Biochemist: The target is a PH (pleckstrin homology) domain-containing protein from Rhodococcus.

Target sequence: MAELKRSETDLNVTFTWWEALLVRRTELVIPRSSIARVDVLPGWTSEILGFRNGLVISKFLKVGTFTHPRGITRLVVMRRGEPLLRIVLRGQTAGDEFDELLISASNANDIGGVLQQVQQS

Starting binder: DDDLSPEDEALFLSVIDAASRRLRDNPEAQRRFVRLLFEAGEAYEEAAKGGREARRQVVLRFVEQVRSLIAENQ

Modelled complex:
Amino acid sequence: MAELKRSETDLNVTFTWWEALLVRRTELVIPRSSIARVDVLPGWTSEILGFRNGLVISKFLKVGTFTHPRGITRLVVMRRGEPLLRIVLRGQTAGDEFDELLISASNANDIGGVLQQVQQS
Amino acid sequence: DDDLSPEDEALFLSVIDAASRRLRDNPEAQRRFVRLLFEAGEAYEEAAKGGREARRQVVLRFVEQVRSLIAENQ
């Protein structure tokens, strides 16, 4: 399962080796300044993600990149039974082409709370 | 929501987690695992026509295949 770590300037997502093969990177470093919104969800979401480039096992596991017909591109590493962090990004200037991240992690509630706090201040 | 029992769901995810831990230093076994995982995903979606029992059989076959792979590469 992916790991979330934060610093004062960045949010780091580290993927397991099998997840990394599907999302085509071992790590994603997100400047906190590029985050437009953070949502913490209690678990799995059934949101329609669009065209899949990855693995889907219905209602259990989604890992990969997903492109909605309206042009929204998401990086998704989501499994049932874990809290879900949804991160909306401001733009593509950081070199990544994702508009949103959907990441399951055991510490998603803690990380999400910290990130939401900074945005309000 | 008639897919799997909670026990079979937990089994499916636990086997993935076991492979993640046990195969992390074996690239050949990693490639085989990824193939098995994709095949299981496709079979799981196709088994929807056969109902809950057909889906359970997909999970049990995946578990057997992955446990065998781990044993071969311990």

Structural biologist: All structures and binding effects here are computed from a model's assessment of the interface, not measured.

Biochemist: The first step mutates the binder's leucine 13 to phenylalanine and valine 34 to isoleucine. What happens?

Structural biologist: Leu13 only grazes the target's Arg80, and Val34 its Trp17 and Leu21. The pair is predicted to boost binding and becomes the baseline. Phe13 packs against target Phe60, Leu61 and Arg79, and Ile34 against Trp17, Trp18 and Leu21. The larger hydrophobic side chains probably fill spare room, outweighing a lost salt bridge from binder Asp1 to target Lys59.

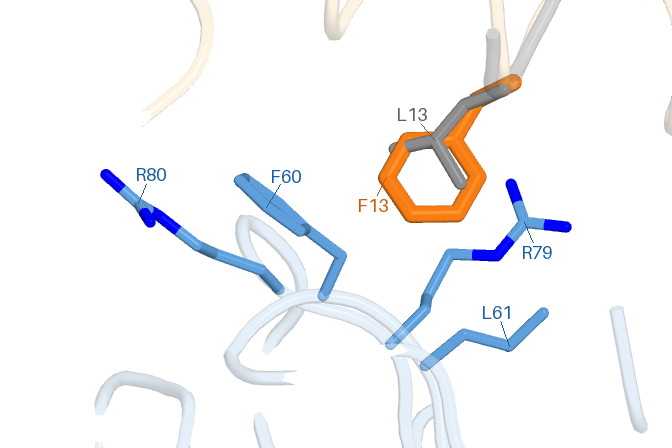
Leucine 13 to phenylalanine near target Phe60, Leu61, Arg79 and Arg80, with the old side chain gray, the new one orange and target residues blue. Each close-up shows one of several predicted models, with close polar atoms joined by dashes; the text counts only contacts that most of the models share.

Biochemist: What about isoleucine 16 to phenylalanine with alanine 19 to lysine?

Structural biologist: In the binder's first helix, Ile16 rests on target Trp18 and Ala19 brushes Trp17. The variant is a far poorer predicted binder. Phe16 still meets Trp18, but Lys19 finds no stable partner. Contacts shift elsewhere, and binder Asp17 loses its salt bridge to target Arg79, so the added bulk may displace the helix.

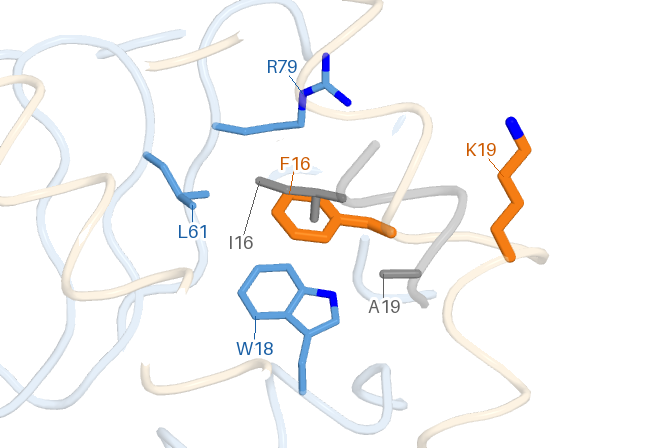
Isoleucine 16 to phenylalanine and alanine 19 to lysine, with target Trp18, Leu61 and Arg79.

Biochemist: And glutamate 9 to alanine with glutamate 45 to leucine?

Structural biologist: Glu9 lies against target Phe60 and forms a salt bridge with Arg80, while Glu45 hydrogen-bonds to the target's Ser58 backbone. This is expected to reduce affinity. Ala9 keeps only Phe60, and Leu45 holds nothing steadily. Polar contacts probably disappear without enough packing in return.

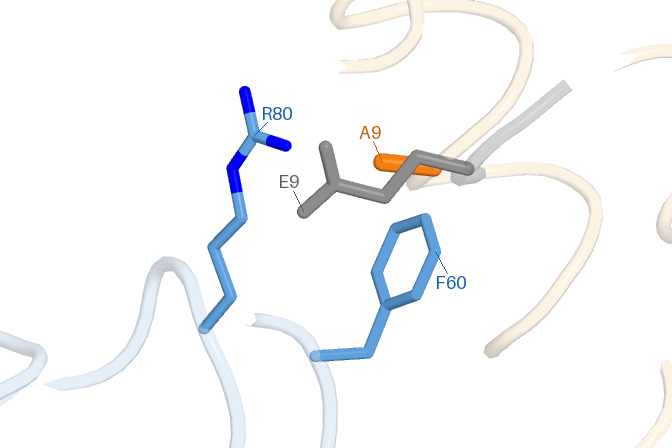
Glutamate 9 to alanine beside target Phe60 and Arg80.

Biochemist: Suppose arginine 24 goes to alanine and glutamate 45 to phenylalanine?

Structural biologist: Arg24, in a binder loop, leans on target Trp17, and Glu45 holds Ser58. The pair is predicted to diminish binding. Ala24 hardly reaches Trp17, and Phe45 makes no lasting contact. Like leucine, phenylalanine cannot supply the side-chain hydrogen bond, which may explain part of the loss.

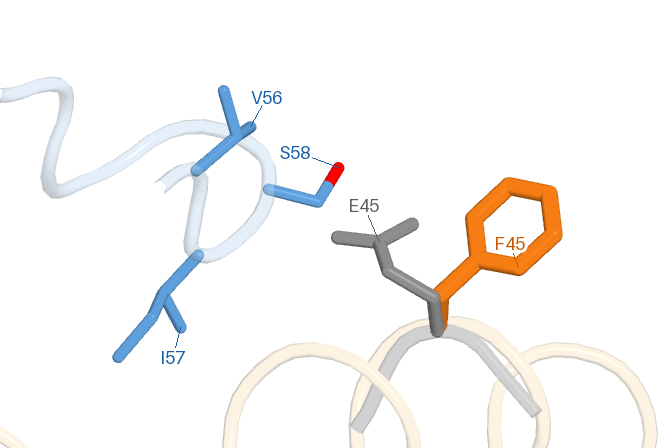
Glutamate 45 to phenylalanine near target Val56, Ile57 and Ser58.

Biochemist: How about phenylalanine 13 to tryptophan, serine 20 to tyrosine and arginine 24 to isoleucine?

Structural biologist: Phe13 sits against target Phe60, Leu61 and Arg79, Ser20 has a backbone hydrogen bond with Trp17, and Arg24 touches that tryptophan too. Expected affinity falls sharply. Tyr20 adds target Thr16 and Ile24 keeps Trp17, but Trp13 loses Phe60, and binder Asp17 again loses its salt bridge. The larger rings may not fit.

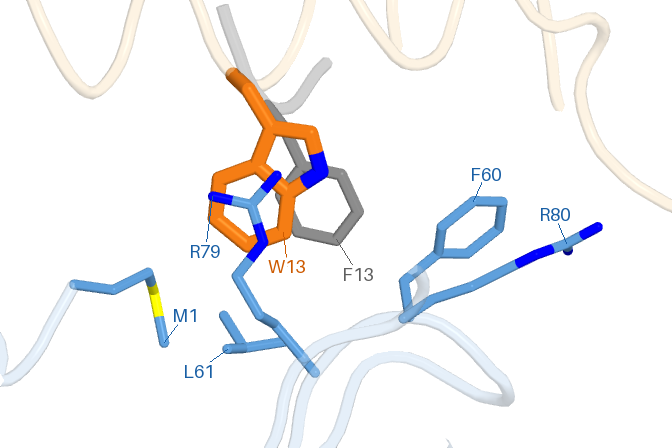
Phenylalanine 13 to tryptophan, with target Phe60, Leu61, Arg79 and Arg80.

Biochemist: What comes of glutamate 9 to arginine and phenylalanine 33 to tryptophan?

Structural biologist: Glu9 pairs with target Arg80, and Phe33, on the binder's second helix, spans target Trp17 and Trp18. The result is a poorer predicted binder. Arg9 puts a positive charge beside Arg80, probably causing repulsion, and Trp33 loses Trp18. Either could be responsible.

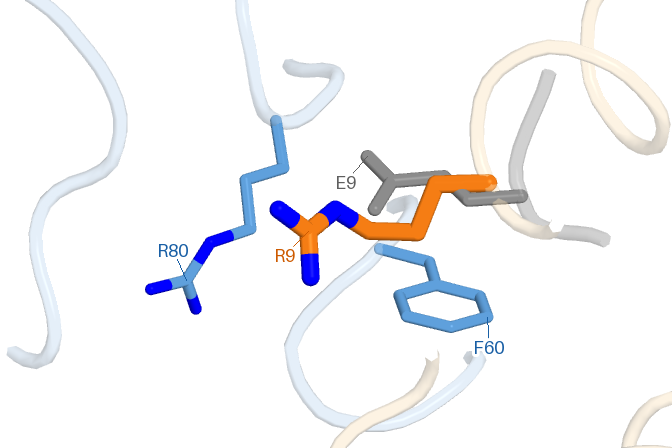
Glutamate 9 to arginine beside target Phe60 and Arg80.

Biochemist: Now arginine 24 to tyrosine and glutamine 30 to tyrosine?

Structural biologist: Both original residues touch the target's Trp17. The step is predicted to diminish binding greatly. The binder has no reliable placement, so there are no contacts to explain why.

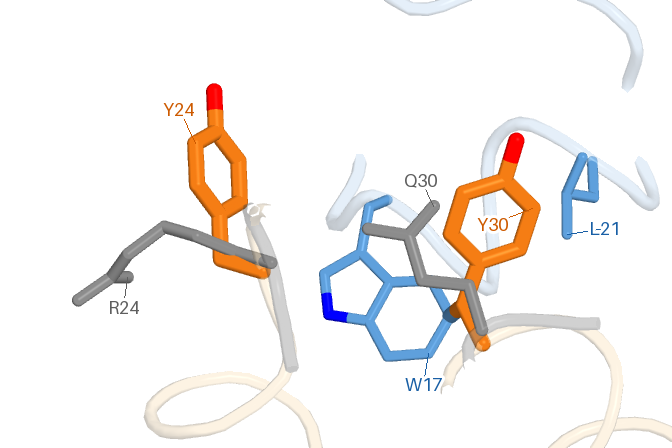
Arginine 24 to tyrosine and glutamine 30 to tyrosine, with target Trp17 and Leu21.

Biochemist: And aspartate 1 to serine, serine 20 to alanine and glycine 41 to alanine?

Structural biologist: Asp1 has no steady partner, Ser20 has its backbone bond with target Trp17, and Gly41 skims Val56 and Ile57. These mutations are expected to enhance affinity, and all three join the baseline. Ser1 stays free, Ala20 keeps the bond and adds target Thr16, and Ala41 packs on Ile57. Binder Ala19 also gains a backbone bond with Trp17. Alanine favors helices and suits tight spaces, which may be why the combination helps.

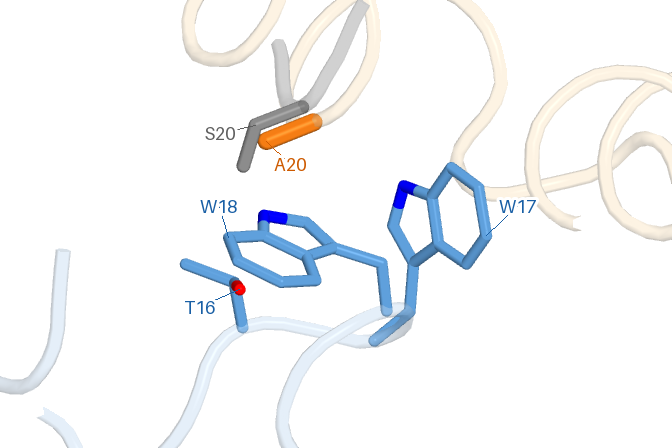
Serine 20 to alanine beside target Thr16, Trp17 and Trp18.

Biochemist: What of leucine 23 to asparagine with phenylalanine 38 to leucine?

Structural biologist: Leu23 contacts target Trp17, and Phe38 covers Leu22, Gly54 and Leu55. This gives a much poorer predicted binder, with no dependable pose. Loss of hydrophobic surface is a plausible cause, though there are no contacts to confirm it.

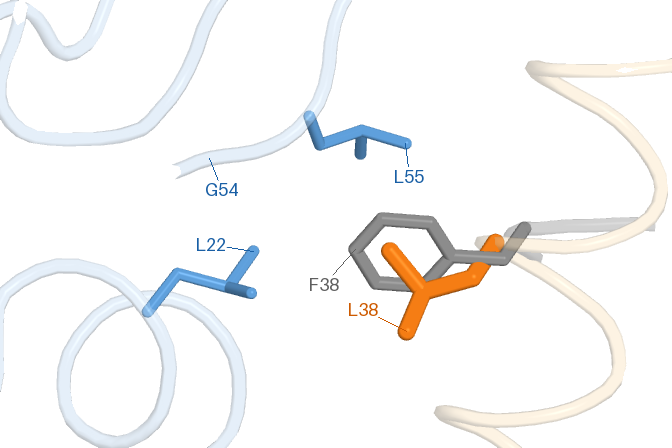
Phenylalanine 38 to leucine near target Leu22, Gly54 and Leu55.

Biochemist: Next, aspartate 2 to isoleucine and glutamate 9 to leucine?

Structural biologist: Asp2 touches nothing consistently, while Glu9 contacts target Phe60 and Arg80. The pair is predicted to boost binding and is carried forward. Ile2 packs against Arg80, Leu9 against Phe60 and Arg80, and binder Phe12 now reaches Phe60. Binder residues 3 and 9 lose their salt bridges to Arg80, but arginine also has a hydrocarbon stem, and burying it alongside Phe60 may be worth more.

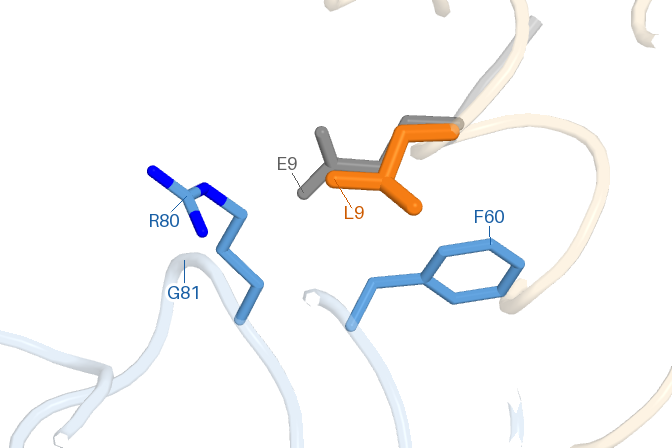
Glutamate 9 to leucine, with target Phe60, Arg80 and Gly81.

Biochemist: How do leucine 9 to phenylalanine and phenylalanine 13 to tyrosine fare?

Structural biologist: The old residues share target Phe60, with Leu9 also on Arg80 and Phe13 on Leu61 and Arg79. The step is expected to reduce affinity. Phe9 keeps its partners, while Tyr13 hydrogen-bonds to the backbone of Phe60 and Arg80 but loses Leu61. Those bonds may not repay the cost of taking a hydroxyl out of water.

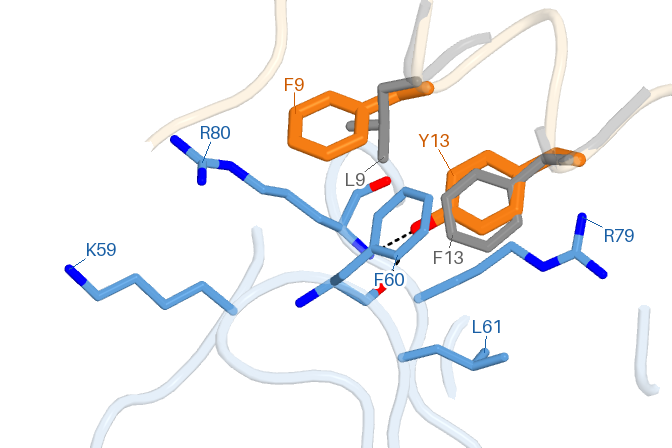
Leucine 9 to phenylalanine and phenylalanine 13 to tyrosine, with target Phe60, Leu61, Arg79 and Arg80.

Biochemist: And phenylalanine 33 to tryptophan with phenylalanine 38 to methionine?

Structural biologist: Phe33 meets target Trp17 and Trp18, and Phe38 meets Leu22 and Leu55. Predicted binding drops steeply. Trp33 retains both tryptophans, but Met38 loses Leu22, and several first-helix contacts go. The original rings probably seat the binder better.

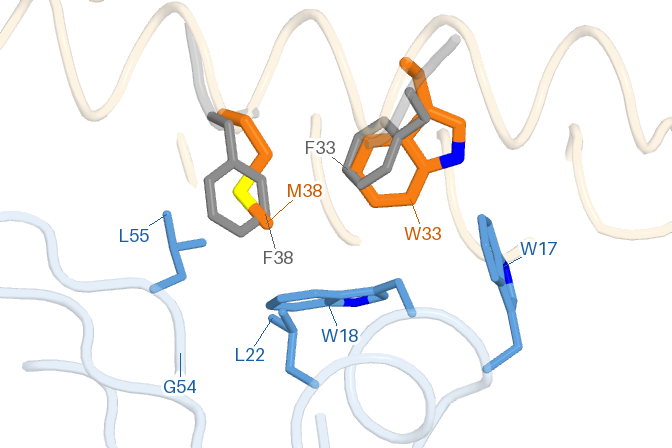
Phenylalanine 33 to tryptophan and phenylalanine 38 to methionine, with target Trp17, Trp18, Leu22 and Leu55.

Biochemist: What about leucine 4 to arginine and alanine 41 to asparagine?

Structural biologist: Leu4 rests on target Phe60, and Ala41 on Ile57. This is a far poorer predicted binder. Arg4 leaves Phe60 and sits near the target's Arg80, a likely repulsion. Asn41 adds target Leu55 and a bond to the Val56 backbone, but binder Ile2 and Glu45 lose their contacts.

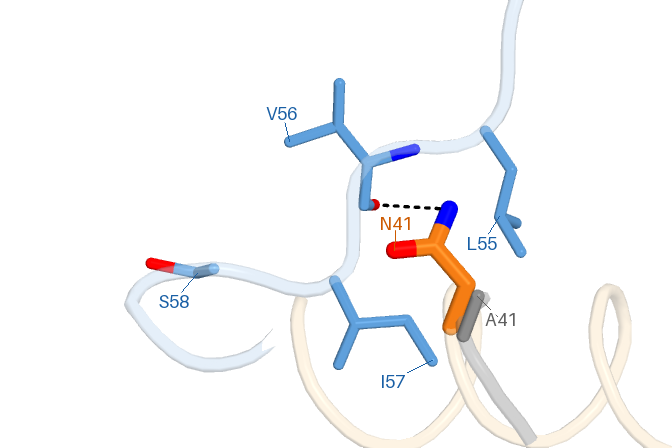
Alanine 41 to asparagine beside target Leu55, Val56, Ile57 and Ser58.

Biochemist: Suppose leucine 4 goes to isoleucine and phenylalanine 33 to asparagine?

Structural biologist: Leu4 touches target Phe60, and Phe33 bridges Trp17 and Trp18. The mutations are expected to reduce affinity severely. Ile4 loses its hold, Asn33 keeps only Trp17, and neighboring binder Ile34 loses all its packing. The ring at 33 may support that whole hydrophobic cluster.

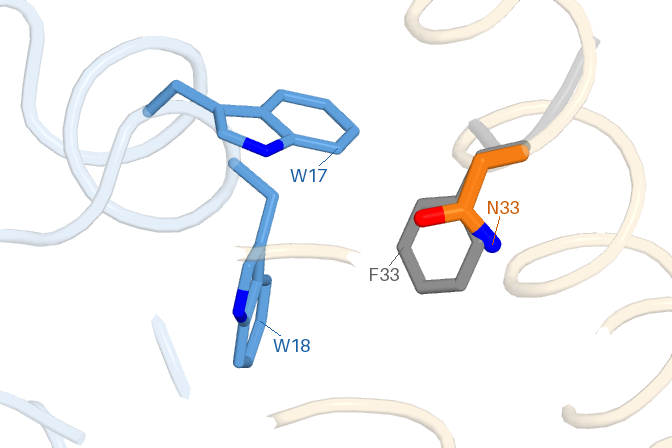
Phenylalanine 33 to asparagine near target Trp17 and Trp18.

Biochemist: And glutamine 30 to leucine with isoleucine 34 to methionine?

Structural biologist: Both old residues contact target Trp17, and Ile34 also meets Trp18 and Leu21. Binding is predicted to diminish markedly. Leu30 stays on Trp17, but Met34 trades it for Leu22, and binder Ala19 loses its backbone bond. A poorer fit around Trp17 is possible, though these modest shifts don't fully explain the loss.

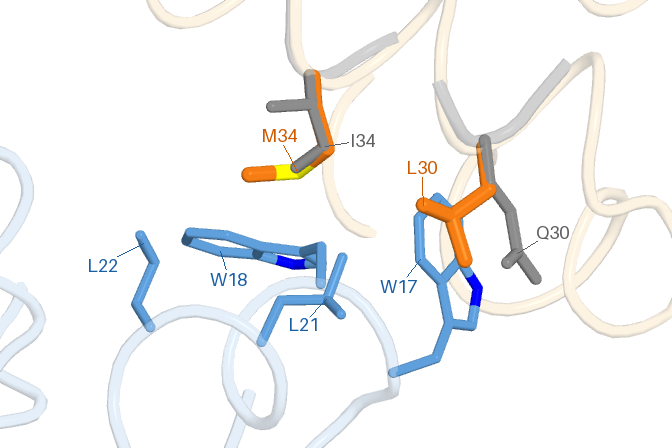
Glutamine 30 to leucine and isoleucine 34 to methionine, with target Trp17, Trp18, Leu21 and Leu22.

Biochemist: What happens with leucine 9 to phenylalanine, phenylalanine 33 to lysine and tyrosine 44 to phenylalanine?

Structural biologist: Leu9 lies on target Phe60 and Arg80, Phe33 on the two tryptophans, and Tyr44 on Ile57 and Phe60. The variant is a much poorer predicted binder, and its placement is uncertain. A charge in the hydrophobic cluster at 33 is one suspect, but the three effects cannot be separated.

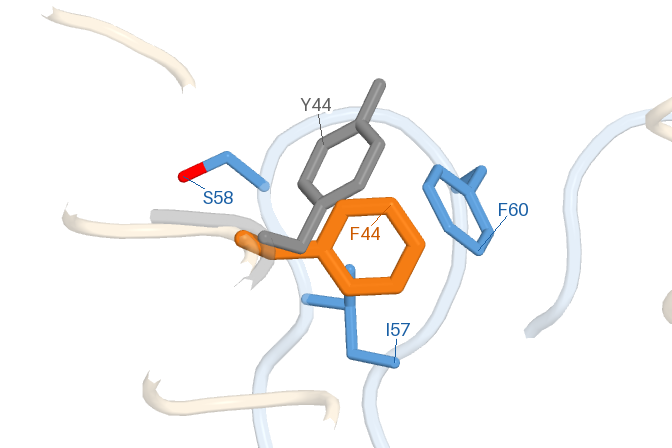
Tyrosine 44 to phenylalanine near target Ile57, Ser58 and Phe60, with the variant laid onto the earlier design's pose.

Biochemist: Now isoleucine 2 to aspartate and alanine 19 to glycine?

Structural biologist: Ile2 lies against target Arg80, and Ala19 has its backbone bond with Trp17. Expected affinity goes down. Asp2 has no stable contact and binder Phe12 loses target Phe60, although binder Asp3 gains a salt bridge with Lys59. Gly19 keeps the bond but may loosen the helix.

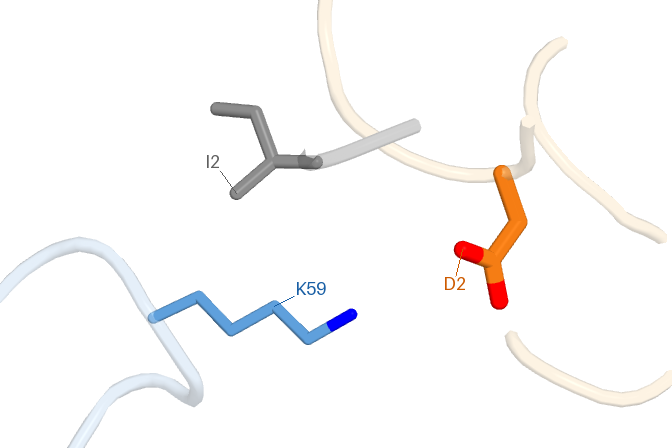
Isoleucine 2 to aspartate with target Lys59, the old binder laid onto the new pose.

Biochemist: And isoleucine 2 to aspartate with phenylalanine 13 to leucine?

Structural biologist: Ile2 covers target Arg80, and Phe13 spans Phe60, Leu61 and Arg79. This is predicted to diminish binding. Asp2 is again unpartnered, and Leu13 reaches only Arg79. Binder Asp3 again pairs with target Lys59, which apparently cannot offset the lost packing.

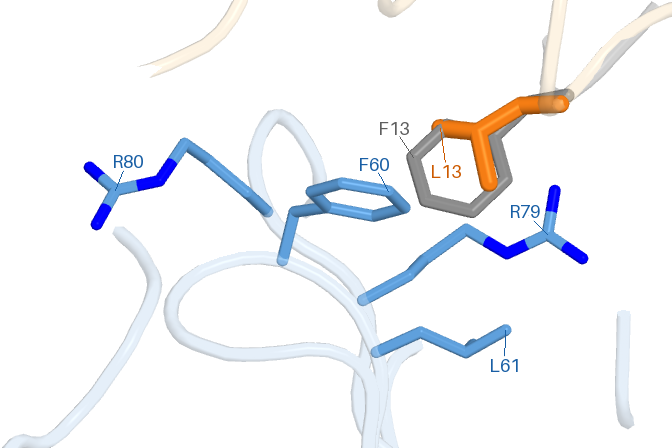
Phenylalanine 13 to leucine, with target Phe60, Leu61, Arg79 and Arg80.

Biochemist: What about phenylalanine 12 to leucine, glutamine 30 to isoleucine and leucine 37 to lysine?

Structural biologist: Phe12 contacts target Ile57 and Phe60, Gln30 contacts Trp17, and Leu37 sits between Trp18 and Leu55. The step is expected to reduce affinity greatly, and no trustworthy pose emerges. Burying lysine at 37 could be costly, but that is only an inference.

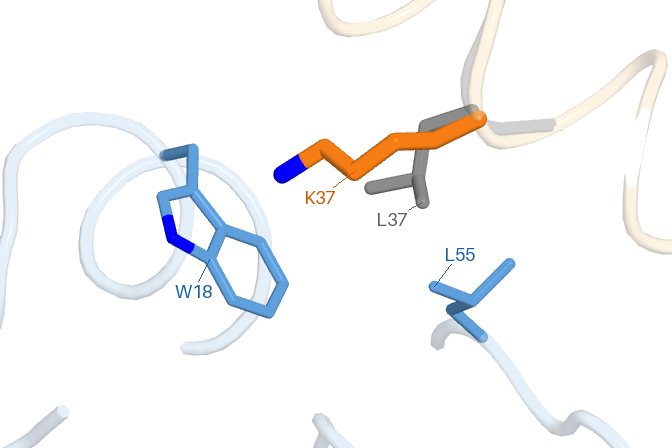
Leucine 37 to lysine near target Trp18 and Leu55, with the variant laid onto the earlier design's pose.

Biochemist: Which design comes out best overall?

Structural biologist: The baseline carrying Ser1, Ile2, Leu9, Phe13, Ala20, Ile34 and Ala41. It is a far better predicted binder than the start, with a confidently modelled interface.

Final binder: SIDLSPEDLALFFSVIDAAARRLRDNPEAQRRFIRLLFEAAEAYEEAAKGGREARRQVVLRFVEQVRSLIAENQ

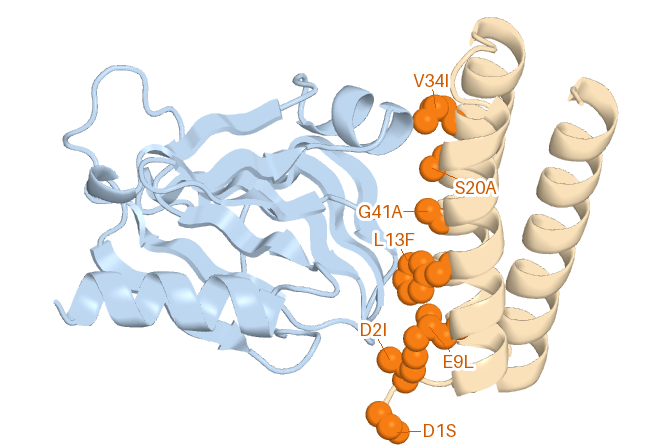
The whole final complex, with the target pale blue, the binder pale orange and side chains that differ from the start as orange spheres.

Biochemist: So what does this target want from a binder?

Structural biologist: The predictions favor close hydrophobic packing, though the mutations come in groups, so individual preferences are inferred. Around the target's Trp17, Trp18, Leu21, Leu22 and Leu55, they favor binder Ile16, Leu23, Phe33, Ile34, Leu37 and Phe38, with Arg24 and Gln30 flanking Trp17. Around the target's Ile57, Phe60, Leu61, Arg79 and Arg80, they favor aliphatic side chains at binder positions 2, 4 and 9, and rings at Phe12, Phe13 and Tyr44.

Small alanines suit binder positions 19, 20 and 41. Two polar links appear worth keeping: binder Asp17 to target Arg79, and binder Glu45 to the target's Ser58 backbone. The predictions disfavor positive charge near target Arg80, polar or charged replacements in the hydrophobic clusters, and extra bulk where a side chain already fits.